User: The target is a NIF system FeS cluster assembly NifU N-terminal domain-containing protein from unclassified Candidatus Dependentiae.

Target sequence: MVHDELLEHFKYPCNKKEIQNPDFAANSENPSCGDKISIQGIISGDKIVEIGFGGSGCVISQSTASILTEYCKNKTIDELLNINKDNILSLIKLDLGPNRLKCALLCLQVLHEALINFSNKKNK

Starting nanobody, numbered sequentially along the chain: EVQLVESGGGLVQTGDSLRLSCAASGSISSIIIMAWFRQAPGKQRELVARVFSPGVIDYADFAKVRFTISRDTAKQTVYLQMSSLRPEDTAVYYCAVSYRGERYWGQGTQVTVSS

Structure prediction before any mutation:
Amino acid sequence: MVHDELLEHFKYPCNKKEIQNPDFAANSENPSCGDKISIQGIISGDKIVEIGFGGSGCVISQSTASILTEYCKNKTIDELLNINKDNILSLIKLDLGPNRLKCALLCLQVLHEALINFSNKKNK
Amino acid sequence: EVQLVESGGGLVQTGDSLRLSCAASGSISSIIIMAWFRQAPGKQRELVARVFSPGVIDYADFAKVRFTISRDTAKQTVYLQMSSLRPEDTAVYYCAVSYRGERYWGQGTQVTVSS
Repeated sequence: MVHDELLEHFKYPCNKKEIQNPDFAANSENPSCGDKISIQGIISGDKIVEIGFGGSGCVISQSTASILTEYCKNKTIDELLNINKDNILSLIKLDLGPNRLKCALLCLQVLHEALINFSNKKNK
Repeated sequence: EVQLVESGGGLVQTGDSLRLSCAASGSISSIIIMAWFRQAPGKQRELVARVFSPGVIDYADFAKVRFTISRDTAKQTVYLQMSSLRPEDTAVYYCAVSYRGERYWGQGTQVTVSS
């Protein structure tokens, strides 16, 4: 019952696609469960205007990536860098044990890595 | 297929309130994200507010204080309560929903705020 909307995101994900010539990109995997997430996107000014994700994994990891990437649209880099664990858990509205929590946070880790890399390139 | 029926637009005075509604219909099991966008003359379409399942709400900065989005999940209807309206809120307001990886748009409803 509580998982029906996550299953919908898993079966019919938002933003699961390649982005051509992205401004930011990163990927990572969770060795504990074998999940793999990539995130890439385009920035205009200081806002995310296009974003996509890829990879494979469990329902939690893929569904959270679908929700998170949709949330990223029209957000600034600073707003997205301030997203923490509690914000992710609010977006999926689940009480997760430690193993599933790692699945839920992988996409956030990838997003932050991509945006930090983008910010570092601008400073060089 | 998802069909969106918007209502509630019109001509109002500065300082007035207005409530927009948008009902989603069709053979749908769940609608994940419901949103309002607006497009003023000569401007790009911009997000006003959106509601995620399971009910997390996200507002544009200009809307945070004066506008309230709400959702009736049983009716698959999203509302936008607008208060303290200003002439710069004049725009066509569009309902949008995300269902099964696709975005669906309404035809829009005109809101005009006079001085």

Advisor: All structures and binding effects discussed here are computed, not measured.

User: Is the I33→M variant predicted to bind the target more or less avidly than its parent, the starting nanobody?

Advisor: More avidly, so it becomes the parent. In CDR1, I33 packs against the target's E70, which methionine only grazes. Elsewhere, binder L47 gains contact with target N74 and binder P54 with target L91, while binder R50 loses its hydrogen bond to the E70 backbone. The benefit may come from a small resettling of the interface.

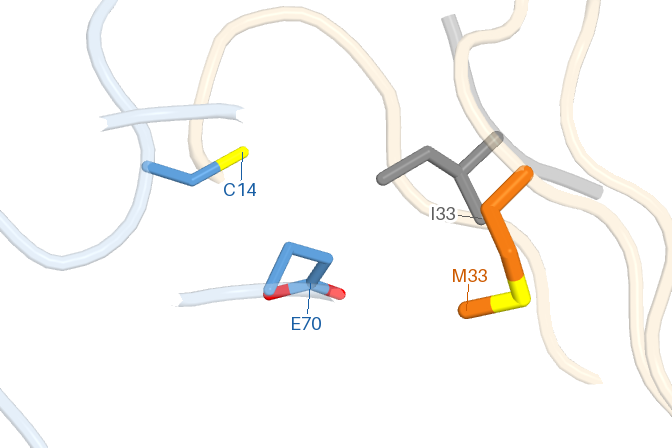
I33→M near target C14 and E70, with the old side chain gray, the new one orange and target residues blue. Throughout, dashed lines are the polar contacts of just the one model drawn; only those that persist from model to model count as bonds in the text.

User: For predicted binding, is G101→F an upgrade or a downgrade?

Advisor: A large downgrade. The backbone of G101, in CDR3, hydrogen-bonds to the backbone of target Y12. With phenylalanine there, no reliable binding pose emerges. The loop may need glycine's flexibility or its lack of a side chain.

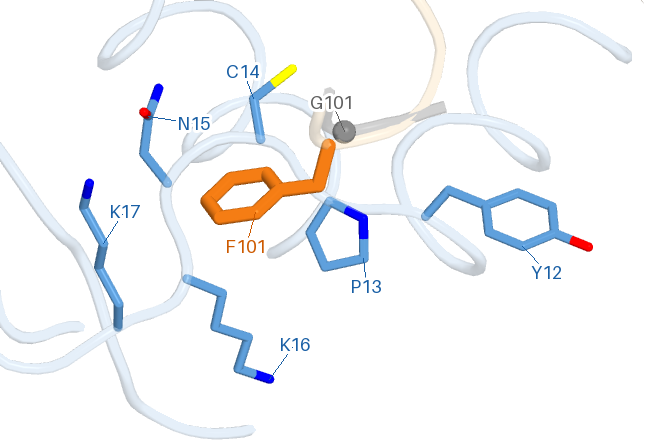
G101→F laid onto the parent's pose, near target Y12, P13 and C14.

User: Judge I32→F: does predicted binding drop?

Advisor: No, it climbs, and this is the new parent. In CDR1, I32 rests on target H9. Phenylalanine keeps that contact and reaches target I67 and E70, so the broader ring probably fills space between helices. Binder F52 meanwhile trades target E70 for L91.

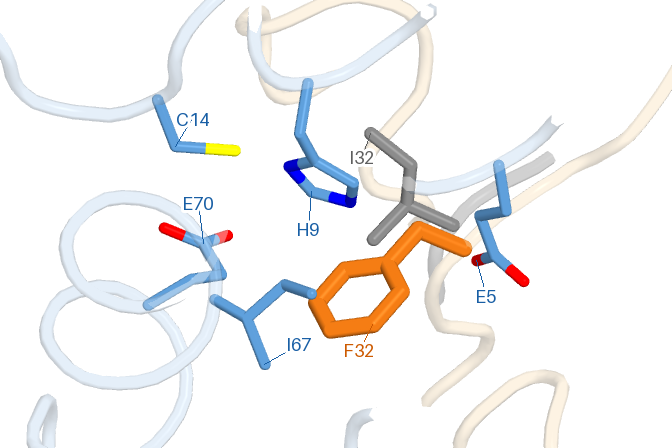
I32→F among target H9, I67 and E70.

User: On this new parent, is G101→F expected to bind more or less avidly?

Advisor: Far less avidly. Glycine's backbone bond to target Y12 again gives way to a complex with no dependable pose. The improvement in CDR1 does not make phenylalanine acceptable here.

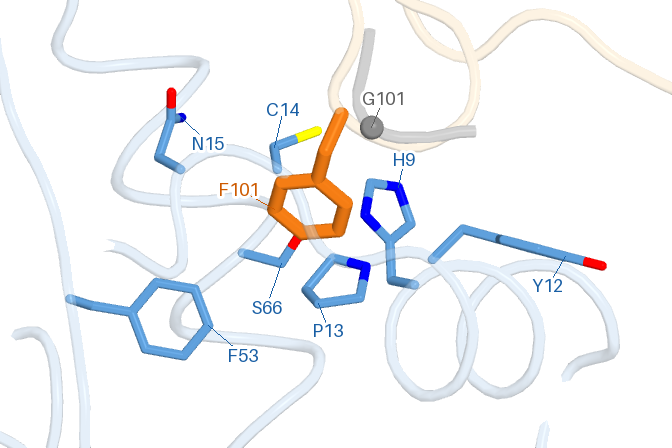
G101→F laid onto the parent's pose, near target H9, Y12, P13 and C14.

User: Is S30→N a predicted upgrade or downgrade?

Advisor: Neither; it is a sideways move, and the parent stays. At this CDR1 position, serine and asparagine both just brush target E8, so exchanging these small polar residues changes little.

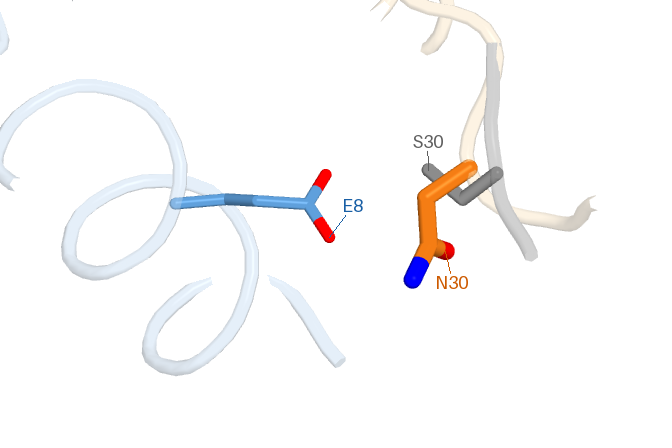
S30→N beside target E8.

User: Does modelled binding drop with F52→W?

Advisor: No, it climbs, and the substitution is kept. In CDR2, F52 lies against target Y71 and L91. Tryptophan holds both and adds E70, its larger ring plausibly covering more of this helical surface.

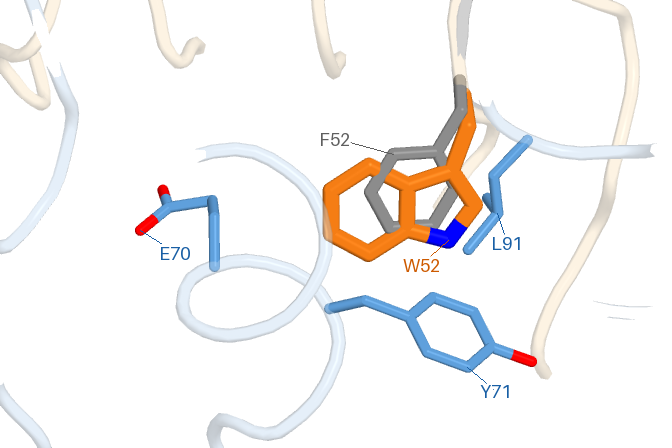
F52→W against target E70, Y71 and L91.

User: Should P54→K bind more or less avidly than the parent?

Advisor: More avidly, by prediction, and it is carried forward. In CDR2, P54 packs on target L91 and K93, and its backbone hydrogen-bonds to K93. Lysine preserves all this, adding packing on target I92, a hydrogen bond to H3 and a salt bridge with E5. It likely suits the site because its hydrocarbon stem lies along nonpolar residues while its positive tip reaches an acid.

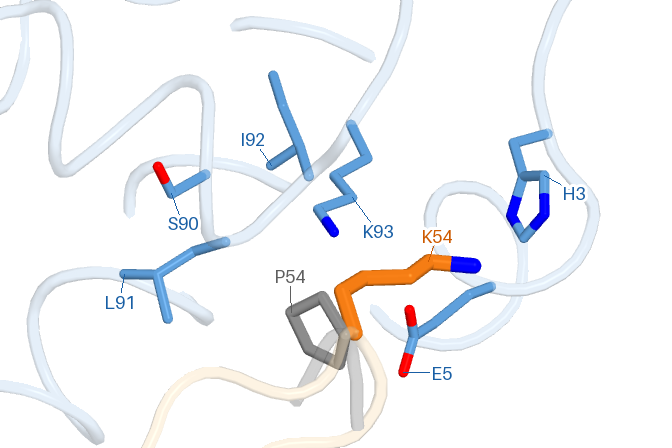
P54→K among target H3, E5, L91, I92 and K93.

User: Is S98→L + G101→A + R103→K an upgrade or a downgrade in the predictions?

Advisor: A large downgrade, with no trustworthy pose. In the parent's CDR3, S98 hydrogen-bonds to target E70, R103 forms a salt bridge with it, and G101 bonds to the target's Y12 backbone. Leucine cannot make serine's hydrogen bond, and losing glycine is suspect given the earlier variants, but the blame cannot be divided.

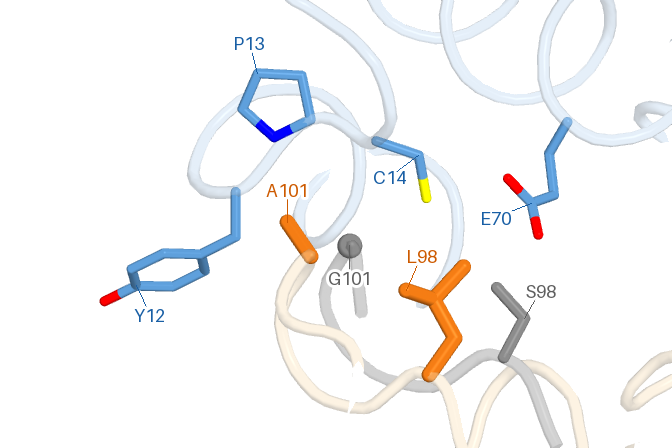
G101→A and S98→L near target Y12, P13, C14 and E70.

User: Judge R100→N: does computed binding drop?

Advisor: Yes, steeply. R100, in CDR3, packs against target E8 and Y12 and forms a salt bridge with E8. Asparagine is shorter and uncharged, probably unable to replace either role, and the variant finds no convincing pose.

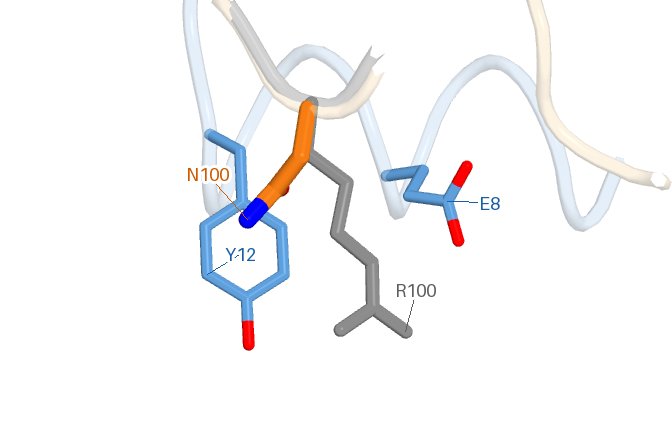
R100→N laid onto the parent's pose, beside target E8 and Y12.

User: Is R50→F + V56→L + S98→K predicted to bind more or less avidly?

Advisor: Far less avidly. In CDR2, R50 hydrogen-bonds to the backbone of target Y71 and K73, whereas phenylalanine makes no lasting contact. Leucine at 56 keeps valine's contact with target L91 but loses S90, and binder K54 slips off L91. Lysine at 98 replaces serine's hydrogen bond to target E70 with a salt bridge and touches C14, though it nears the like-charged K73. Losing arginine's bonds is a plausible cause, but no substitution is isolated.

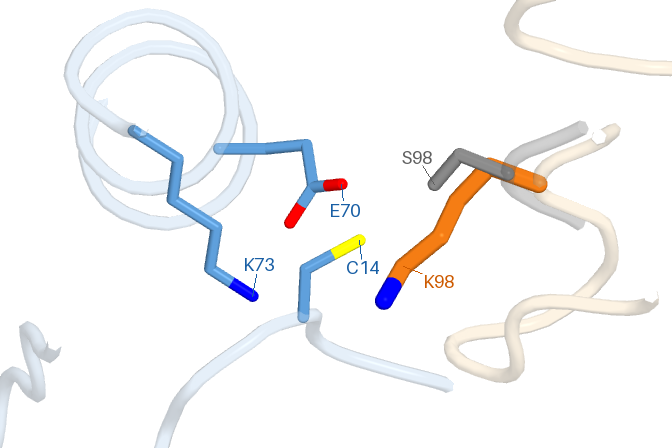
S98→K near target C14, E70 and K73.

User: For expected binding, is S30→Y an upgrade or a downgrade?

Advisor: Neither, so the parent stands. Where serine hardly reaches target E8, tyrosine packs on D4 and E8 and hydrogen-bonds to D4. These added contacts bring no clear gain, perhaps because they lie at an exposed edge.

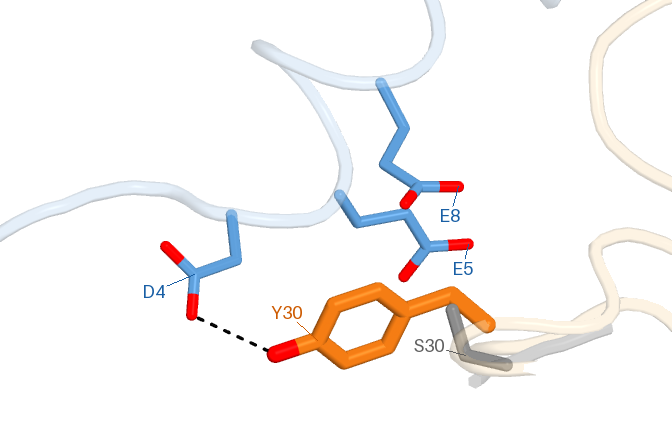
S30→Y beside target D4, E5 and E8.

User: Does predicted binding drop with G101→L?

Advisor: Yes, sharply. The parent's backbone bond to target Y12 is replaced by no credible pose at all. Leucine fares like phenylalanine, so the difficulty is not peculiar to aromatic rings.

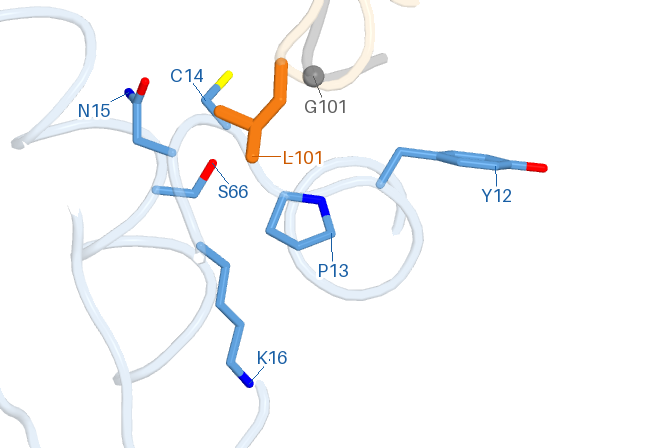
G101→L laid onto the parent's pose, near target Y12, P13 and C14.

User: Does W52→I bind more or less avidly in the models?

Advisor: Much less avidly. Tryptophan spans target E70, Y71 and L91, but isoleucine reaches only Y71. Binder K54 also loses target L91, and binder V56 loses target S90. A broad aromatic face seems to help seat the surrounding CDR2 loop.

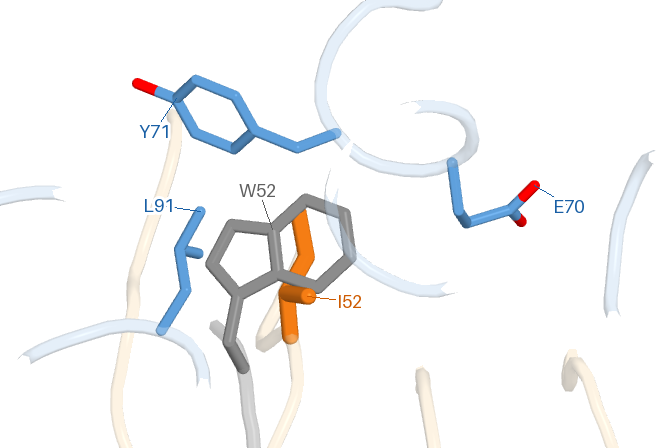
W52→I near target E70, Y71 and L91.

User: Is R100→S a computed upgrade or downgrade?

Advisor: A large downgrade. Serine gives no reliable pose where arginine had a salt bridge to target E8 and packing on Y12. Together with asparagine, this suggests the position needs length, positive charge or both.

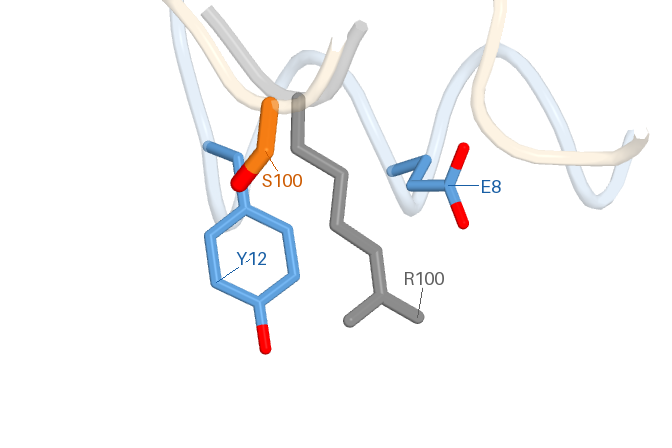
R100→S laid onto the parent's pose, beside target E8 and Y12.

User: Judge S53→G: does expected binding drop?

Advisor: Yes, it drops. In CDR2, S53 hydrogen-bonds to target E5, which glycine scarcely contacts. The missing hydroxyl is the likely cost, although a looser loop could contribute.

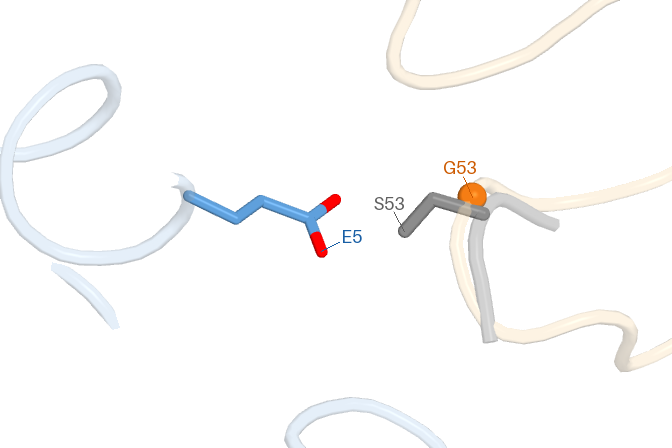
S53→G beside target E5.

User: Is F32→L + R50→Y + D58→M predicted to bind more or less avidly?

Advisor: Far less avidly. Leucine at 32 retains target H9 and E70 but loses I67. Tyrosine at 50 only skims target Y71 and K75, without arginine's bonds to the target backbone. Methionine at 58, in CDR2, turns a salt bridge with target K75 into simple packing. Each gives something up, and their shares are unknown.

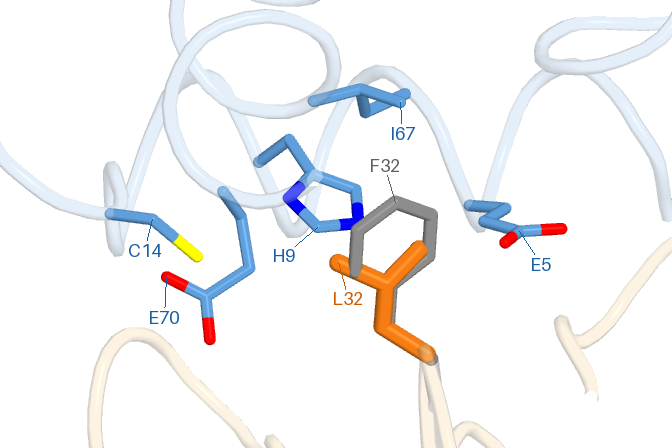
F32→L among target H9, I67 and E70.

User: Is S30→Y + F32→D + G101→M a modelled upgrade or downgrade?

Advisor: A large downgrade, without a dependable pose. Tyrosine at 30 is harmless alone, which points toward the others. Aspartate puts a negative charge where F32 packed on target H9, I67 and the acidic E70, and methionine replaces the glycine bonded to target Y12. Either might be enough.

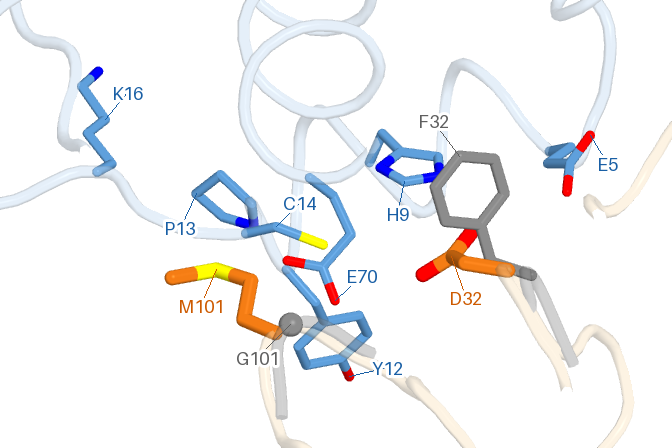
G101→M and F32→D laid onto the parent's pose, near target H9, Y12 and E70.

User: Does predicted binding drop with S98→W?

Advisor: Yes, greatly. Tryptophan, like serine, packs on and hydrogen-bonds to target E70, but binder R100 loses its packing on target E8. The bulky ring may disturb CDR3, though the contacts do not fully explain so large a fall.

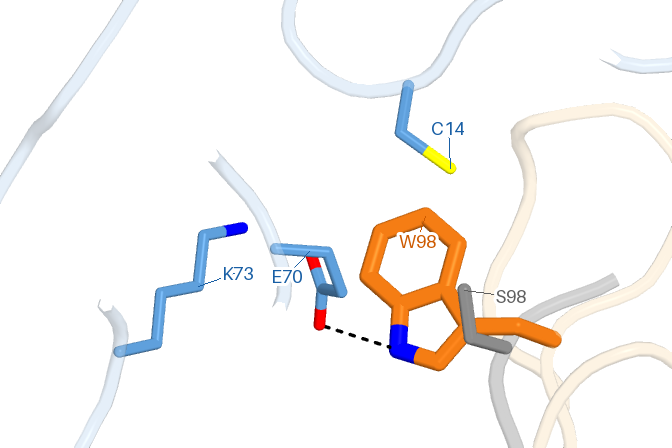
S98→W near target C14, E70 and K73.

User: Is S30→I + W52→F + S98→K expected to bind more or less avidly?

Advisor: More avidly, and it becomes the parent. Isoleucine at 30 packs on target E5, where serine only brushed E8. Phenylalanine at 52 gives up target E70 but keeps Y71 and L91. Lysine at 98 exchanges a hydrogen bond for a salt bridge with E70 and packs on target C14, despite nearby K73. None can be credited alone, especially as tryptophan earlier beat phenylalanine. The result does suggest that the earlier variant containing K98 suffered from its substitutions at 50 or 56.

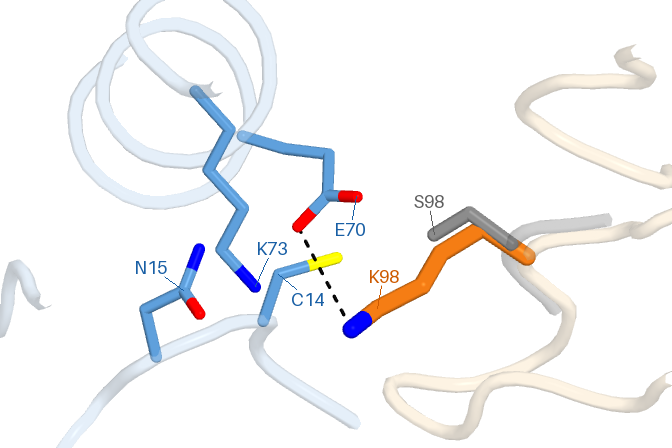
S98→K near target C14, N15, E70 and K73.

User: Which design is best overall, and what does this target want from a binder?

Advisor: That last variant, which is predicted to bind far better than the start and has a confidently modelled interface. It carries S30→I + I32→F + I33→M + P54→K + S98→K, with position 52 back to phenylalanine.

Final sequence: EVQLVESGGGLVQTGDSLRLSCAASGSISIIFMMAWFRQAPGKQRELVARVFSKGVIDYADFAKVRFTISRDTAKQTVYLQMSSLRPEDTAVYYCAVKYRGERYWGQGTQVTVSS

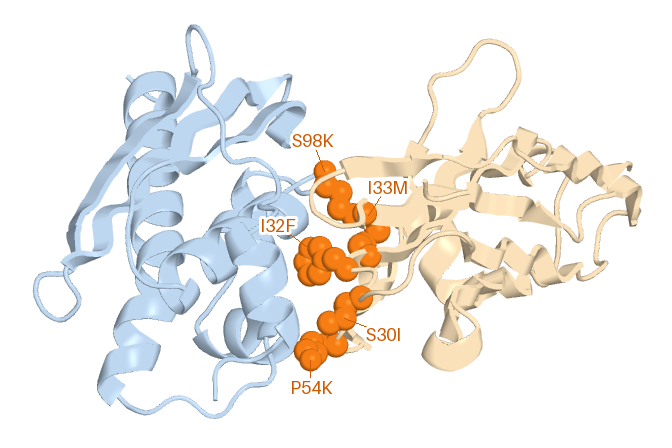
The final complex, with the target pale blue, the binder pale orange and side chains that differ from the start as orange spheres.

The predictions favor long, positive binder side chains facing the target's glutamates: K54 at E5, R100 at E8, and K98 and R103 at E70. They also favor aromatic rings on the helical surface, with binder F32 against H9, I67 and E70, and phenylalanine or tryptophan at 52 against Y71 and L91, next to binder V56. Methionine is preferred to isoleucine at 33, apparently indirectly.

Among the binder's polar contacts, the models favor keeping S53 for target E5 and G101 for the backbone bond to target Y12. R50, bonded to the target's Y71 and K73 backbone, and D58, paired with target K75, also look worth keeping, though they are only changed in combinations. Binder position 30 is tolerant.

The predictions disfavor replacing G101, especially with something bulky, as well as short neutral residues at 100, tryptophan at 98, isoleucine at 52 and glycine at 53.